Researcher: The target is trehalose 6-phosphate phosphatase from Dermatophilus congolensis, possibly one domain of it, and the binder is a nanobody. Numbering runs sequentially along each chain.

Target sequence: MTTLTPHTTALLARAAGAAHLIVASDFDGTLAPFHDDPMAVRPLAGTIEALQHLARLPHTTSALVSGRDLATLAHLTDNPHNITLIASHGAQSNNPRIADAAPLTDTQQATLAHLNHLAHTLKQRYPGITIENKSAAVVIHVRQLPPQQRQEAIDAAITTIRTHTNLEPLLGKNVVETAVLHATKGSALTTLATLTHPQPTLVYFGDDLTDETVFETFHDPQTSFMFKVGDGPTAATTRLPDPHYVHAALTCLTHLRTQHTQHT

Starting nanobody: EVQLVESGGGLVQPGGSLRLSCAASGGDAGLDRVGWFRQAPGKEREFVAAIDLRARVRAYADSVKGRFTISADNSKNTAYLQMNSLKPEDTAVYYCAKMYDKWIEDWGQGTLVTVSS

A model of the two together, with the target as the first chain:
Amino acid sequence: MTTLTPHTTALLARAAGAAHLIVASDFDGTLAPFHDDPMAVRPLAGTIEALQHLARLPHTTSALVSGRDLATLAHLTDNPHNITLIASHGAQSNNPRIADAAPLTDTQQATLAHLNHLAHTLKQRYPGITIENKSAAVVIHVRQLPPQQRQEAIDAAITTIRTHTNLEPLLGKNVVETAVLHATKGSALTTLATLTHPQPTLVYFGDDLTDETVFETFHDPQTSFMFKVGDGPTAATTRLPDPHYVHAALTCLTHLRTQHTQHT
Amino acid sequence: EVQLVESGGGLVQPGGSLRLSCAASGGDAGLDRVGWFRQAPGKEREFVAAIDLRARVRAYADSVKGRFTISADNSKNTAYLQMNSLKPEDTAVYYCAKMYDKWIEDWGQGTLVTVSS
Repeated sequence: MTTLTPHTTALLARAAGAAHLIVASDFDGTLAPFHDDPMAVRPLAGTIEALQHLARLPHTTSALVSGRDLATLAHLTDNPHNITLIASHGAQSNNPRIADAAPLTDTQQATLAHLNHLAHTLKQRYPGITIENKSAAVVIHVRQLPPQQRQEAIDAAITTIRTHTNLEPLLGKNVVETAVLHATKGSALTTLATLTHPQPTLVYFGDDLTDETVFETFHDPQTSFMFKVGDGPTAATTRLPDPHYVHAALTCLTHLRTQHTQHT
Repeated sequence: EVQLVESGGGLVQPGGSLRLSCAASGGDAGLDRVGWFRQAPGKEREFVAAIDLRARVRAYADSVKGRFTISADNSKNTAYLQMNSLKPEDTAVYYCAKMYDKWIEDWGQGTLVTVSS
């Protein structure tokens, strides 16, 4: 039987009384039990519905924050209405202002322009290269090159970037991506908070090492209600055993927030 | 399928250092998240350290924090575990793992580390 502690219930009651509330959660291992097949993972019944209900209440925003890419996250959650999806550890979102909102310094903008120039120089040598410009990164795609040229182009891209910048490129499948700014779950939620209100209250649930970027960012006990799911060291102030307790917390929070935002 | 090969194990005195390497080859060999685990005789395999290259975060078991450093060079498809101030209780077979979130996609064969005077 899933029963919240009195301490957890008291924290949720304080959060529910906030003028502006963001309720955000990781997906895997937080809203959804792990599965041997990552594509078979599904949220516990009622969790997405609770987030959707919360998002309809006055001054209340719901978000999912995940390492999954946006298409996969949307698929596994059945394209939920009224929930902000923050995917790829903060690099993608169904809200484009979040995806594009980290302002670059003048130096970072100059470096990004330099990266784009280097990528076009590589394209002159390897005309099958495709260049993708992200707000804070340049992505070099080599898939369209003949197979025998792909590794040479990858090596040339890495060498060129390391020689002419202080940046470390990240190698993916037929892709070399170089970022001048790196999104985290913490930085993405900071952006969402800024778009919502200067000092919103944040409730967050997470189970993974990447969720620690949120716990380390949002540590003011008056406005930050951070819940670590499962075992392990954490910067979060409160722990929940598993996703069933996250579901119970969301249900509790939905009830309390409804009472707060409506005259009963 | 990705093959992971650990190297750098051996015999070392207490207080010494070793650097383990984990080289990935074959298939989709790009490393996004790498974990190091260890198994001492008669014990279950336990977590040691992890690095997520996209999120740029590292985590360590409490027993090794401050002594071990995980790193990776994605362009060489290689991850590393620098082990300093080694203790006899660090004796184990060390395994690297290619990971997606907490899922283990592939394991290495293991490399033996023995810390003994």

Where does the nanobody sit in the model?

Modeller: Its three CDR loops and part of the framework cover a mixed surface. On the target, acidic D207 and D208 lie near greasy L209, with L170 and L171 on a neighbouring strand and H182 and F34 in loops. The binder's R33 pairs with target D208, its K102 with target D207, and its W103 rests against F34 and P38. The poses are modelled, not solved, and whether a change helps or hurts is likewise a computed judgement, drawn from how a structure prediction model scores the interface. Actual binding is unknown.

Researcher: The first candidate is R58A. R58 is in CDR2 and has no steady contact with the target. What does trimming it do?

Modeller: R58A is expected to enhance affinity, so it becomes the parent. A58 touches nothing steadily either. Nearby, the binder's D52 now meets T210, while A55 loses H89 and N74 loses its contacts with L171. Those shifts don't clearly explain the gain; shedding a long, charged side chain that has no partner may be part of it.

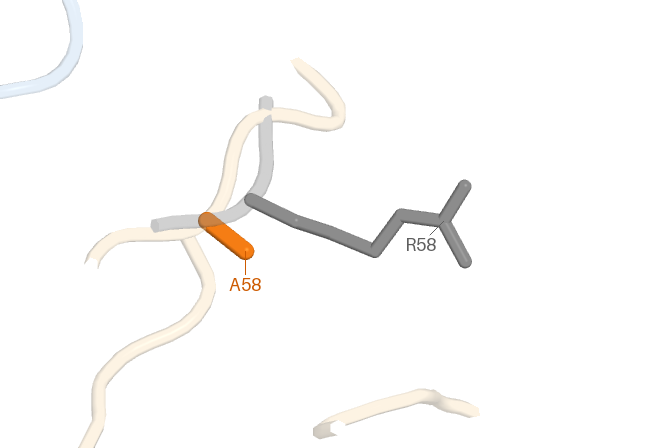
Close-up of R58A, old side chain gray and new one orange, with no target residue (blue) close enough to be drawn. Dashes in these pictures mark polar contacts in a single prediction; some don't hold up in repeat predictions, and the text doesn't count them.

Researcher: The next candidate combines A50Y, R54S, A55D and Y100K. In the parent, A50 just grazes L209, R54 lies against H89, A55 against T210, and Y100, in CDR3, against R68. How does the set fare?

Modeller: It is predicted to destabilize the complex severely, and the parent stays. The model finds no trustworthy placement for this variant, so there are no new contacts to interpret. With four changes made together, the blame can't be assigned to any one of them.

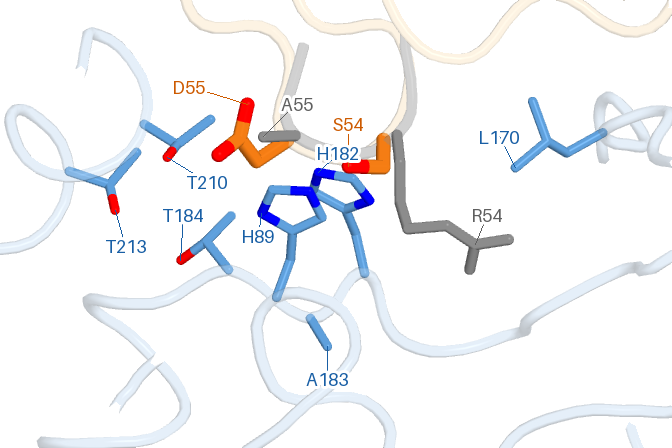
Close-up of R54S and A55D, the variant laid onto the earlier design's pose, near H89, L170, H182 and T210 of the target.

Researcher: Now V57I alone. V57 is a CDR2 residue touching L209 and T210. Does a slightly larger greasy side chain matter?

Modeller: By the score the two are about level, so the parent is kept. I57 still meets L209 but exchanges T210 for E212, and the binder's R33 no longer rests against L209. The likely reading is that contacts won and lost roughly cancel.

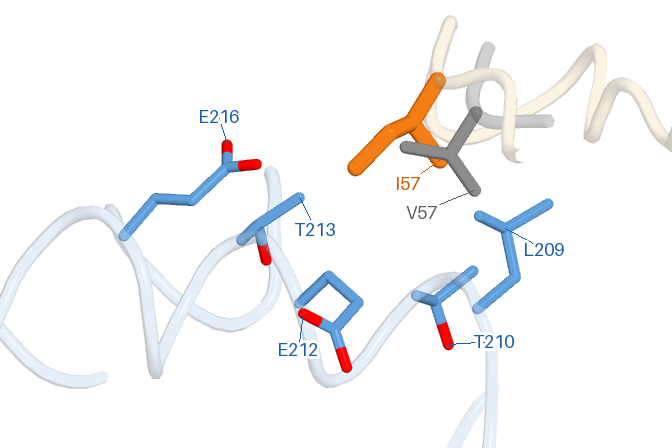
Close-up of V57I beside L209, T210, E212 and T213 of the target.

Researcher: This candidate carries G30S, D32I, A50G and M99F. G30 in CDR1 only brushes L171, and A50 only brushes L209. D32 and M99 have no steady contact. What happens?

Modeller: The set is superior by the score and becomes the parent. S30 now lies against G172, and I32 comes near L171 and G172. G50 still only brushes L209, and F99 touches nothing steadily. Elsewhere, L53 reaches L170, V57 reaches T213, and the N74 side chain regains a hydrogen bond to the backbone of L171. A greasy I32 plausibly suits this leucine-lined strand better than a charged aspartate, but the four changes can't be credited separately.

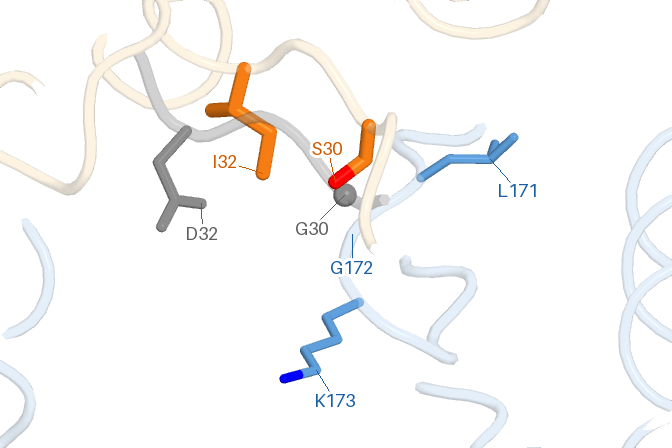
Close-up of G30S and D32I beside L171, G172 and K173 of the target.

Researcher: Next is R56F, in CDR2. R56 lies against H182. What does an aromatic ring do there?

Modeller: It is predicted to stabilize the complex, and the change is carried forward. F56 keeps H182 and adds T184. The binder does lose R54's contact with H89 and S75's hydrogen bond to R162, yet the balance is favourable. A likely reason is that a flat, uncharged ring covers H182 and T184 better than arginine does.

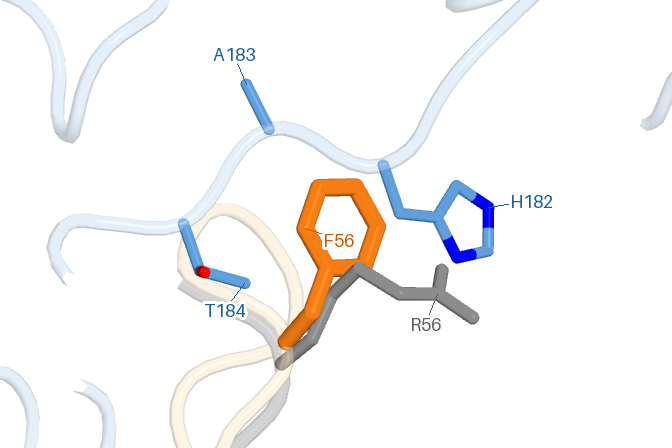
Close-up of R56F beside H182, A183 and T184 of the target.

Researcher: The following candidate makes D28M, R33F, F56D and V57S together. The binder's D28 touches K173, R33 forms a salt bridge with D208 and rests on L209, F56 covers H182 and T184, and V57 meets L209, T210 and T213. The result?

Modeller: A large predicted loss of affinity, so the parent is unchanged. No reliable pose emerges. The set removes two charged residues that face oppositely charged partners, which may contribute, but the individual effects can't be separated.

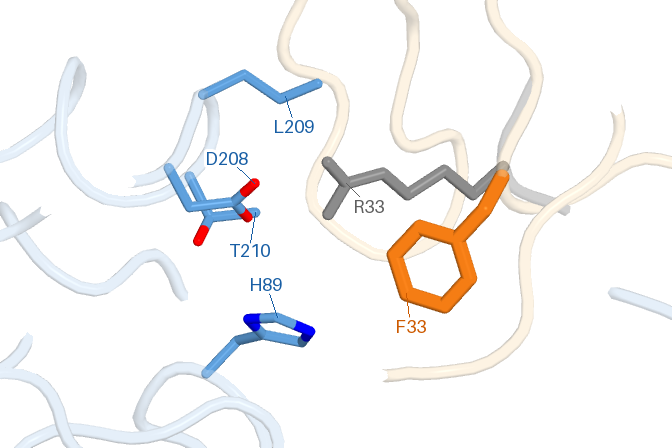
Close-up of R33F, the variant laid onto the earlier design's pose, near H89, D208, L209 and T210 of the target.

Researcher: V57I returns as a single change, this time on the newer parent, where V57 touches L209, T210 and T213. Is it still neutral?

Modeller: No. Here it is far inferior by the score, and valine stays. I57 touches the same three residues, so the contacts don't explain the drop. The extra bulk may fit less well in the changed surroundings, but that is only a guess.

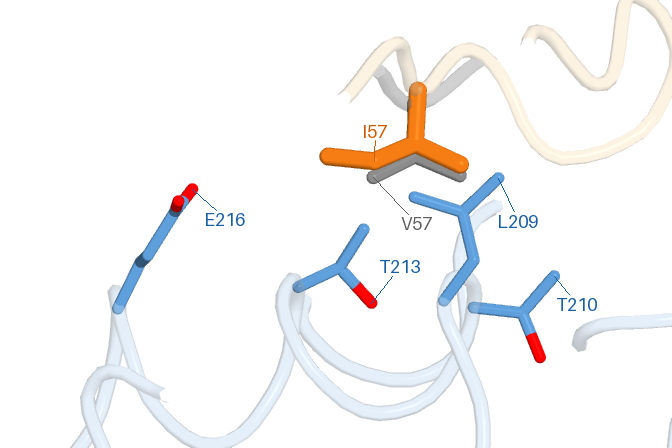
Close-up of V57I beside L209, T210, T213 and E216 of the target.

Researcher: Consider I32H in CDR1. I32 now rests against L170. Could histidine do the same and add polarity?

Modeller: It does both, yet it is expected to reduce affinity, so I32 remains. H32 still touches L170, and its side chain gains a hydrogen bond to the backbone of L171. S75 also recovers its hydrogen bond to R162. Perhaps a polar ring is less at home against leucine than isoleucine is, and the added bonds don't make up for it.

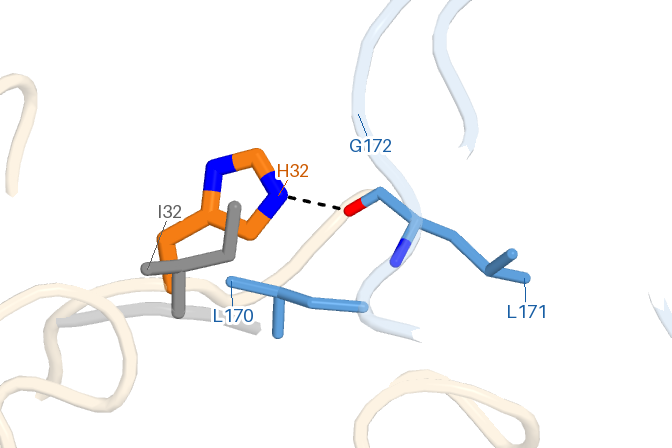
Close-up of I32H beside L170, L171 and G172 of the target.

Researcher: What about D28Y, also in CDR1? The binder's D28 sits against K173.

Modeller: D28Y is predicted to destabilize the complex, and the parent keeps its aspartate. Y28 touches both G172 and K173 and hydrogen-bonds to their backbones, while D52 loses T210. More contacts don't bring a better score here. One plausible cost is the negative charge that aspartate holds near the positive K173.

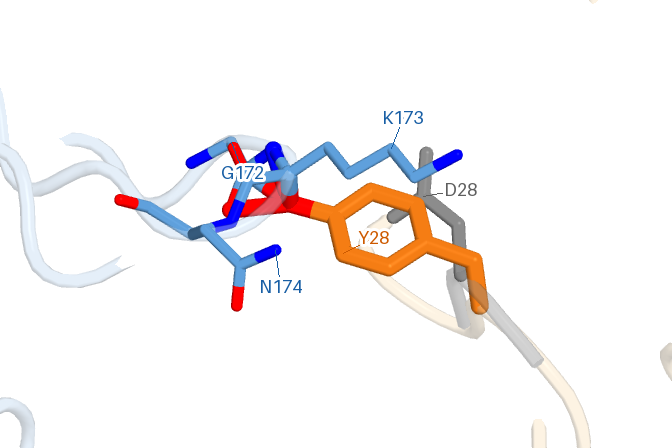
Close-up of D28Y beside G172, K173 and N174 of the target.

Researcher: Then try D28S at the same place: small and polar, but uncharged. The residue it replaces has the same contact with K173.

Modeller: This is much inferior by the score, so it is not adopted. S28 has no steady contact with the target. A59 gains L209, but R54 loses L170. Again the missing negative charge beside K173 is a likely factor, now with the contact itself gone as well.

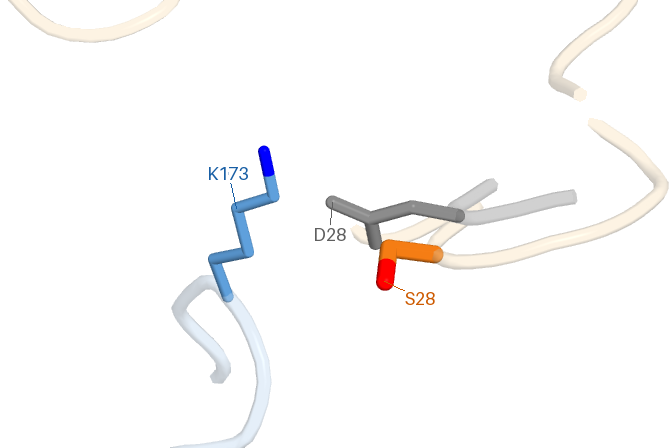
Close-up of D28S beside K173 of the target.

Researcher: Moving to CDR3, the candidate is K102H. K102 forms salt bridges with D26 and D207, its side chain hydrogen-bonds to the backbone of the target's D28, and it also touches F34 and D208. Can histidine stand in?

Modeller: The prediction is a steep loss of affinity, and K102 stays. The model can't place the variant with confidence. Histidine is shorter than lysine and mostly uncharged at neutral pH, so it probably answers this acidic cluster poorly.

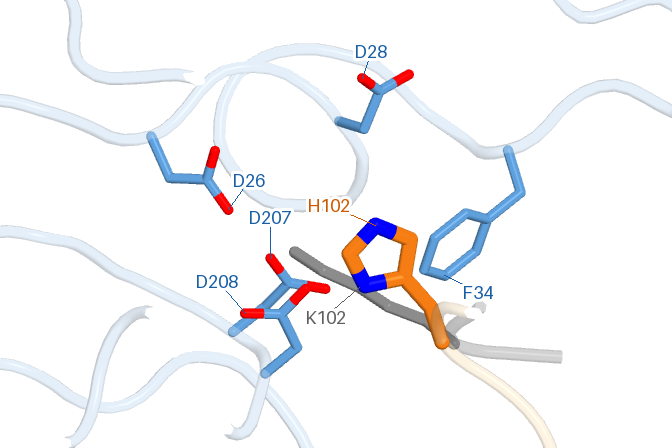
Close-up of K102H beside D26, D28, F34, D207 and D208 of the target.

Researcher: R54W swaps a CDR2 arginine for a large aromatic. R54 rests on L170 and forms a salt bridge with E177. Does the ring compensate?

Modeller: Apparently not: the complex is predicted to be strongly destabilized, and the parent stands. W54 still touches L170 and E177, but the salt bridge is gone, and S30 loses G172. Losing the positive charge opposite E177 is the likeliest reason.

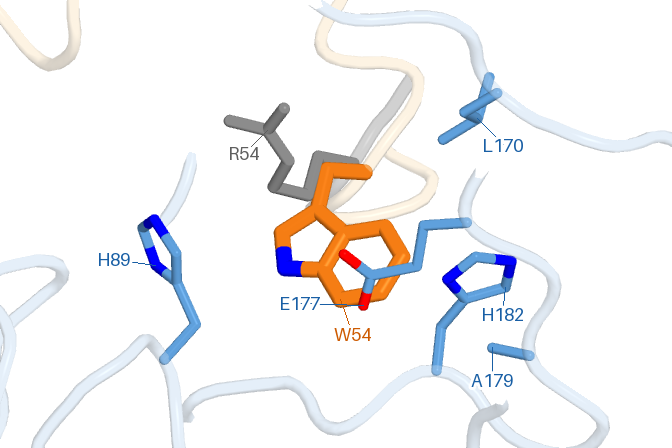
Close-up of R54W beside H89, L170, E177 and H182 of the target.

Researcher: Another combination: I32Y, F56R, A58R and Y100E. I32 touches L170, F56 touches H182 and T184, A58 has no steady contact, and Y100 lies against P38. What does the model say?

Modeller: Far inferior by the score, so nothing is carried over. Y32 gains contacts with L171 and G172 and hydrogen bonds to their backbones. However, R56 keeps only H182, R58 just grazes L209, and E100 loses P38. S30, R33 and R54 also drop packing contacts. The gains around Y32 may be outweighed by these losses, though no single change can be held responsible.

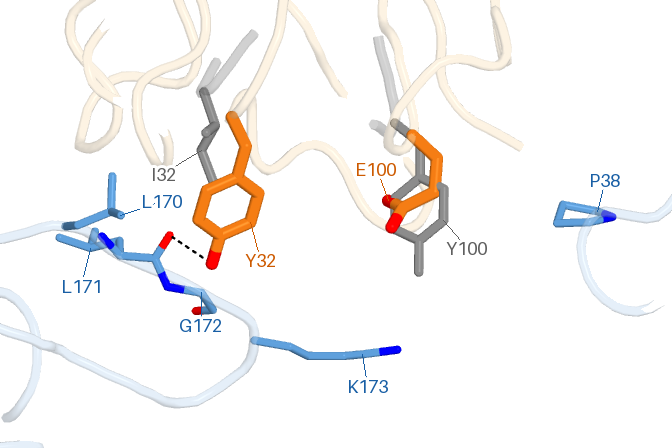
Close-up of I32Y and Y100E near P38, L170, L171, G172 and K173 of the target.

Researcher: And I32Y, G50A, F56R and V57I together? I32 and F56 have the contacts just described, G50 brushes L209, and V57 touches L209, T210 and T213.

Modeller: This set too is expected to reduce affinity greatly, and the parent is retained. Y32 makes the same broader contacts as before, and A50 still only brushes L209. R56 loses T184, I57 trades T210 for E212, S30 loses G172 and A55 loses H89. R54 gains a hydrogen bond from its backbone to H182. V57I alone already scores far worse on this parent, so it may contribute, but the shares can't be divided.

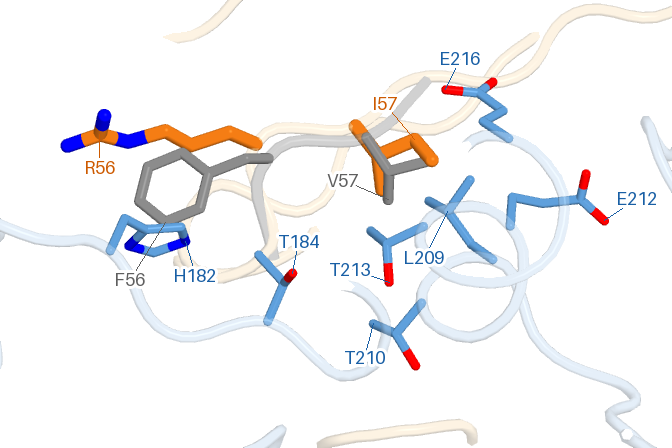
Close-up of V57I and F56R near H182, T184, L209, T210 and E212 of the target.

Researcher: Next, R33S in CDR1. R33 has its salt bridge with D208 and rests on L209. How much depends on it?

Modeller: A great deal, by this prediction: the complex is heavily destabilized, and R33 stays. No dependable pose is found. Serine is short and uncharged, so it can't replace the salt bridge, which is probably why the change costs so much.

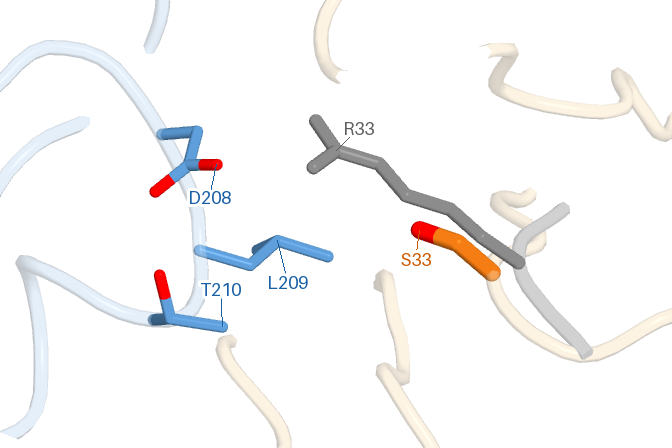
Close-up of R33S beside D208, L209 and T210 of the target.

Researcher: R54K keeps the positive charge that tryptophan lacked. R54 touches L170 and pairs with E177. Is lysine enough?

Modeller: It is not; the candidate is far inferior by the score, and arginine is kept. K54 retains both L170 and the salt bridge with E177, but now sits near the target's K134. Repulsion between the two positive charges may hurt, though the preserved contacts leave much of the drop unexplained.

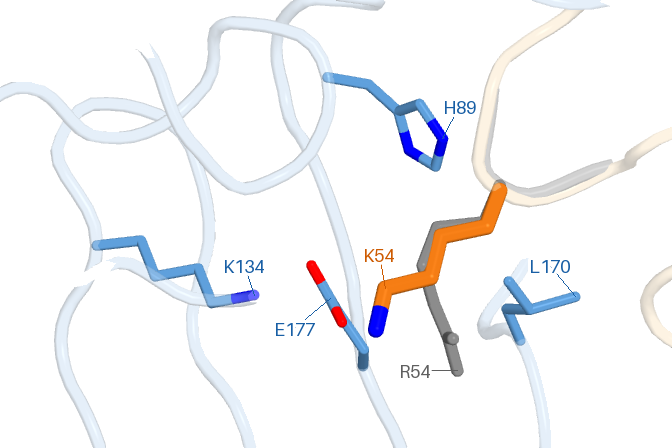
Close-up of R54K beside H89, K134, L170 and E177 of the target.

Researcher: So which design comes out best?

Modeller: The parent that holds R58A, G30S, D32I, A50G, M99F and R56F. It is predicted to bind far better than the start, with moderate confidence in its interface.

Final nanobody: EVQLVESGGGLVQPGGSLRLSCAASGGDASLIRVGWFRQAPGKEREFVAGIDLRAFVAAYADSVKGRFTISADNSKNTAYLQMNSLKPEDTAVYYCAKFYDKWIEDWGQGTLVTVSS

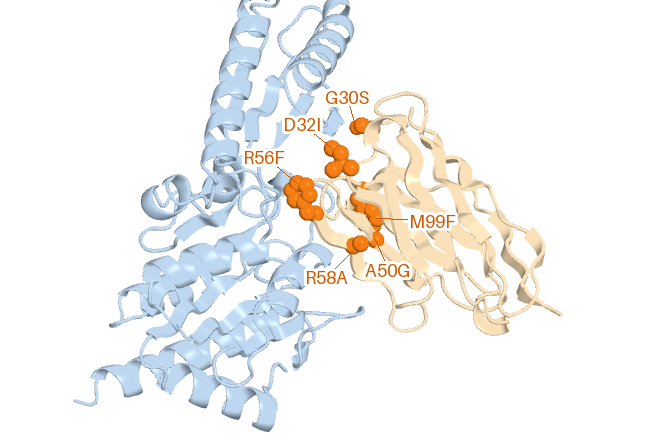
The whole final complex, target pale blue and nanobody pale orange, with the side chains that differ from the start as orange spheres.

Researcher: What does this target want from a binder?

Modeller: The predictions favor positive charge over the acidic cluster: arginine at 33 facing D208, and lysine at 102 facing D26 and D207. They favor the reverse at 28, where aspartate beside K173 outscores both tyrosine and serine. At 54, arginine suits L170 and E177, and neither tryptophan nor lysine replaces it.

Greasy or aromatic side chains suit other spots. Phenylalanine at 56 covers H182 and T184 better than arginine. Isoleucine at 32 beats histidine against L170, although its advantage over the original aspartate was seen only within a group of changes. Valine at 57 is the safer choice by L209 and T210, since isoleucine is neutral in one parent and costly in another. At 58, alanine beats an arginine that has no partner. W103 lies against F34 and P38 but was never varied, and Y100 was changed only in groups, so their importance remains untested.

What to avoid, then, is removing a charge that has a partner, adding bulk at 57, or trusting extra contacts alone: H32 and Y28 both gain hydrogen bonds and still score worse.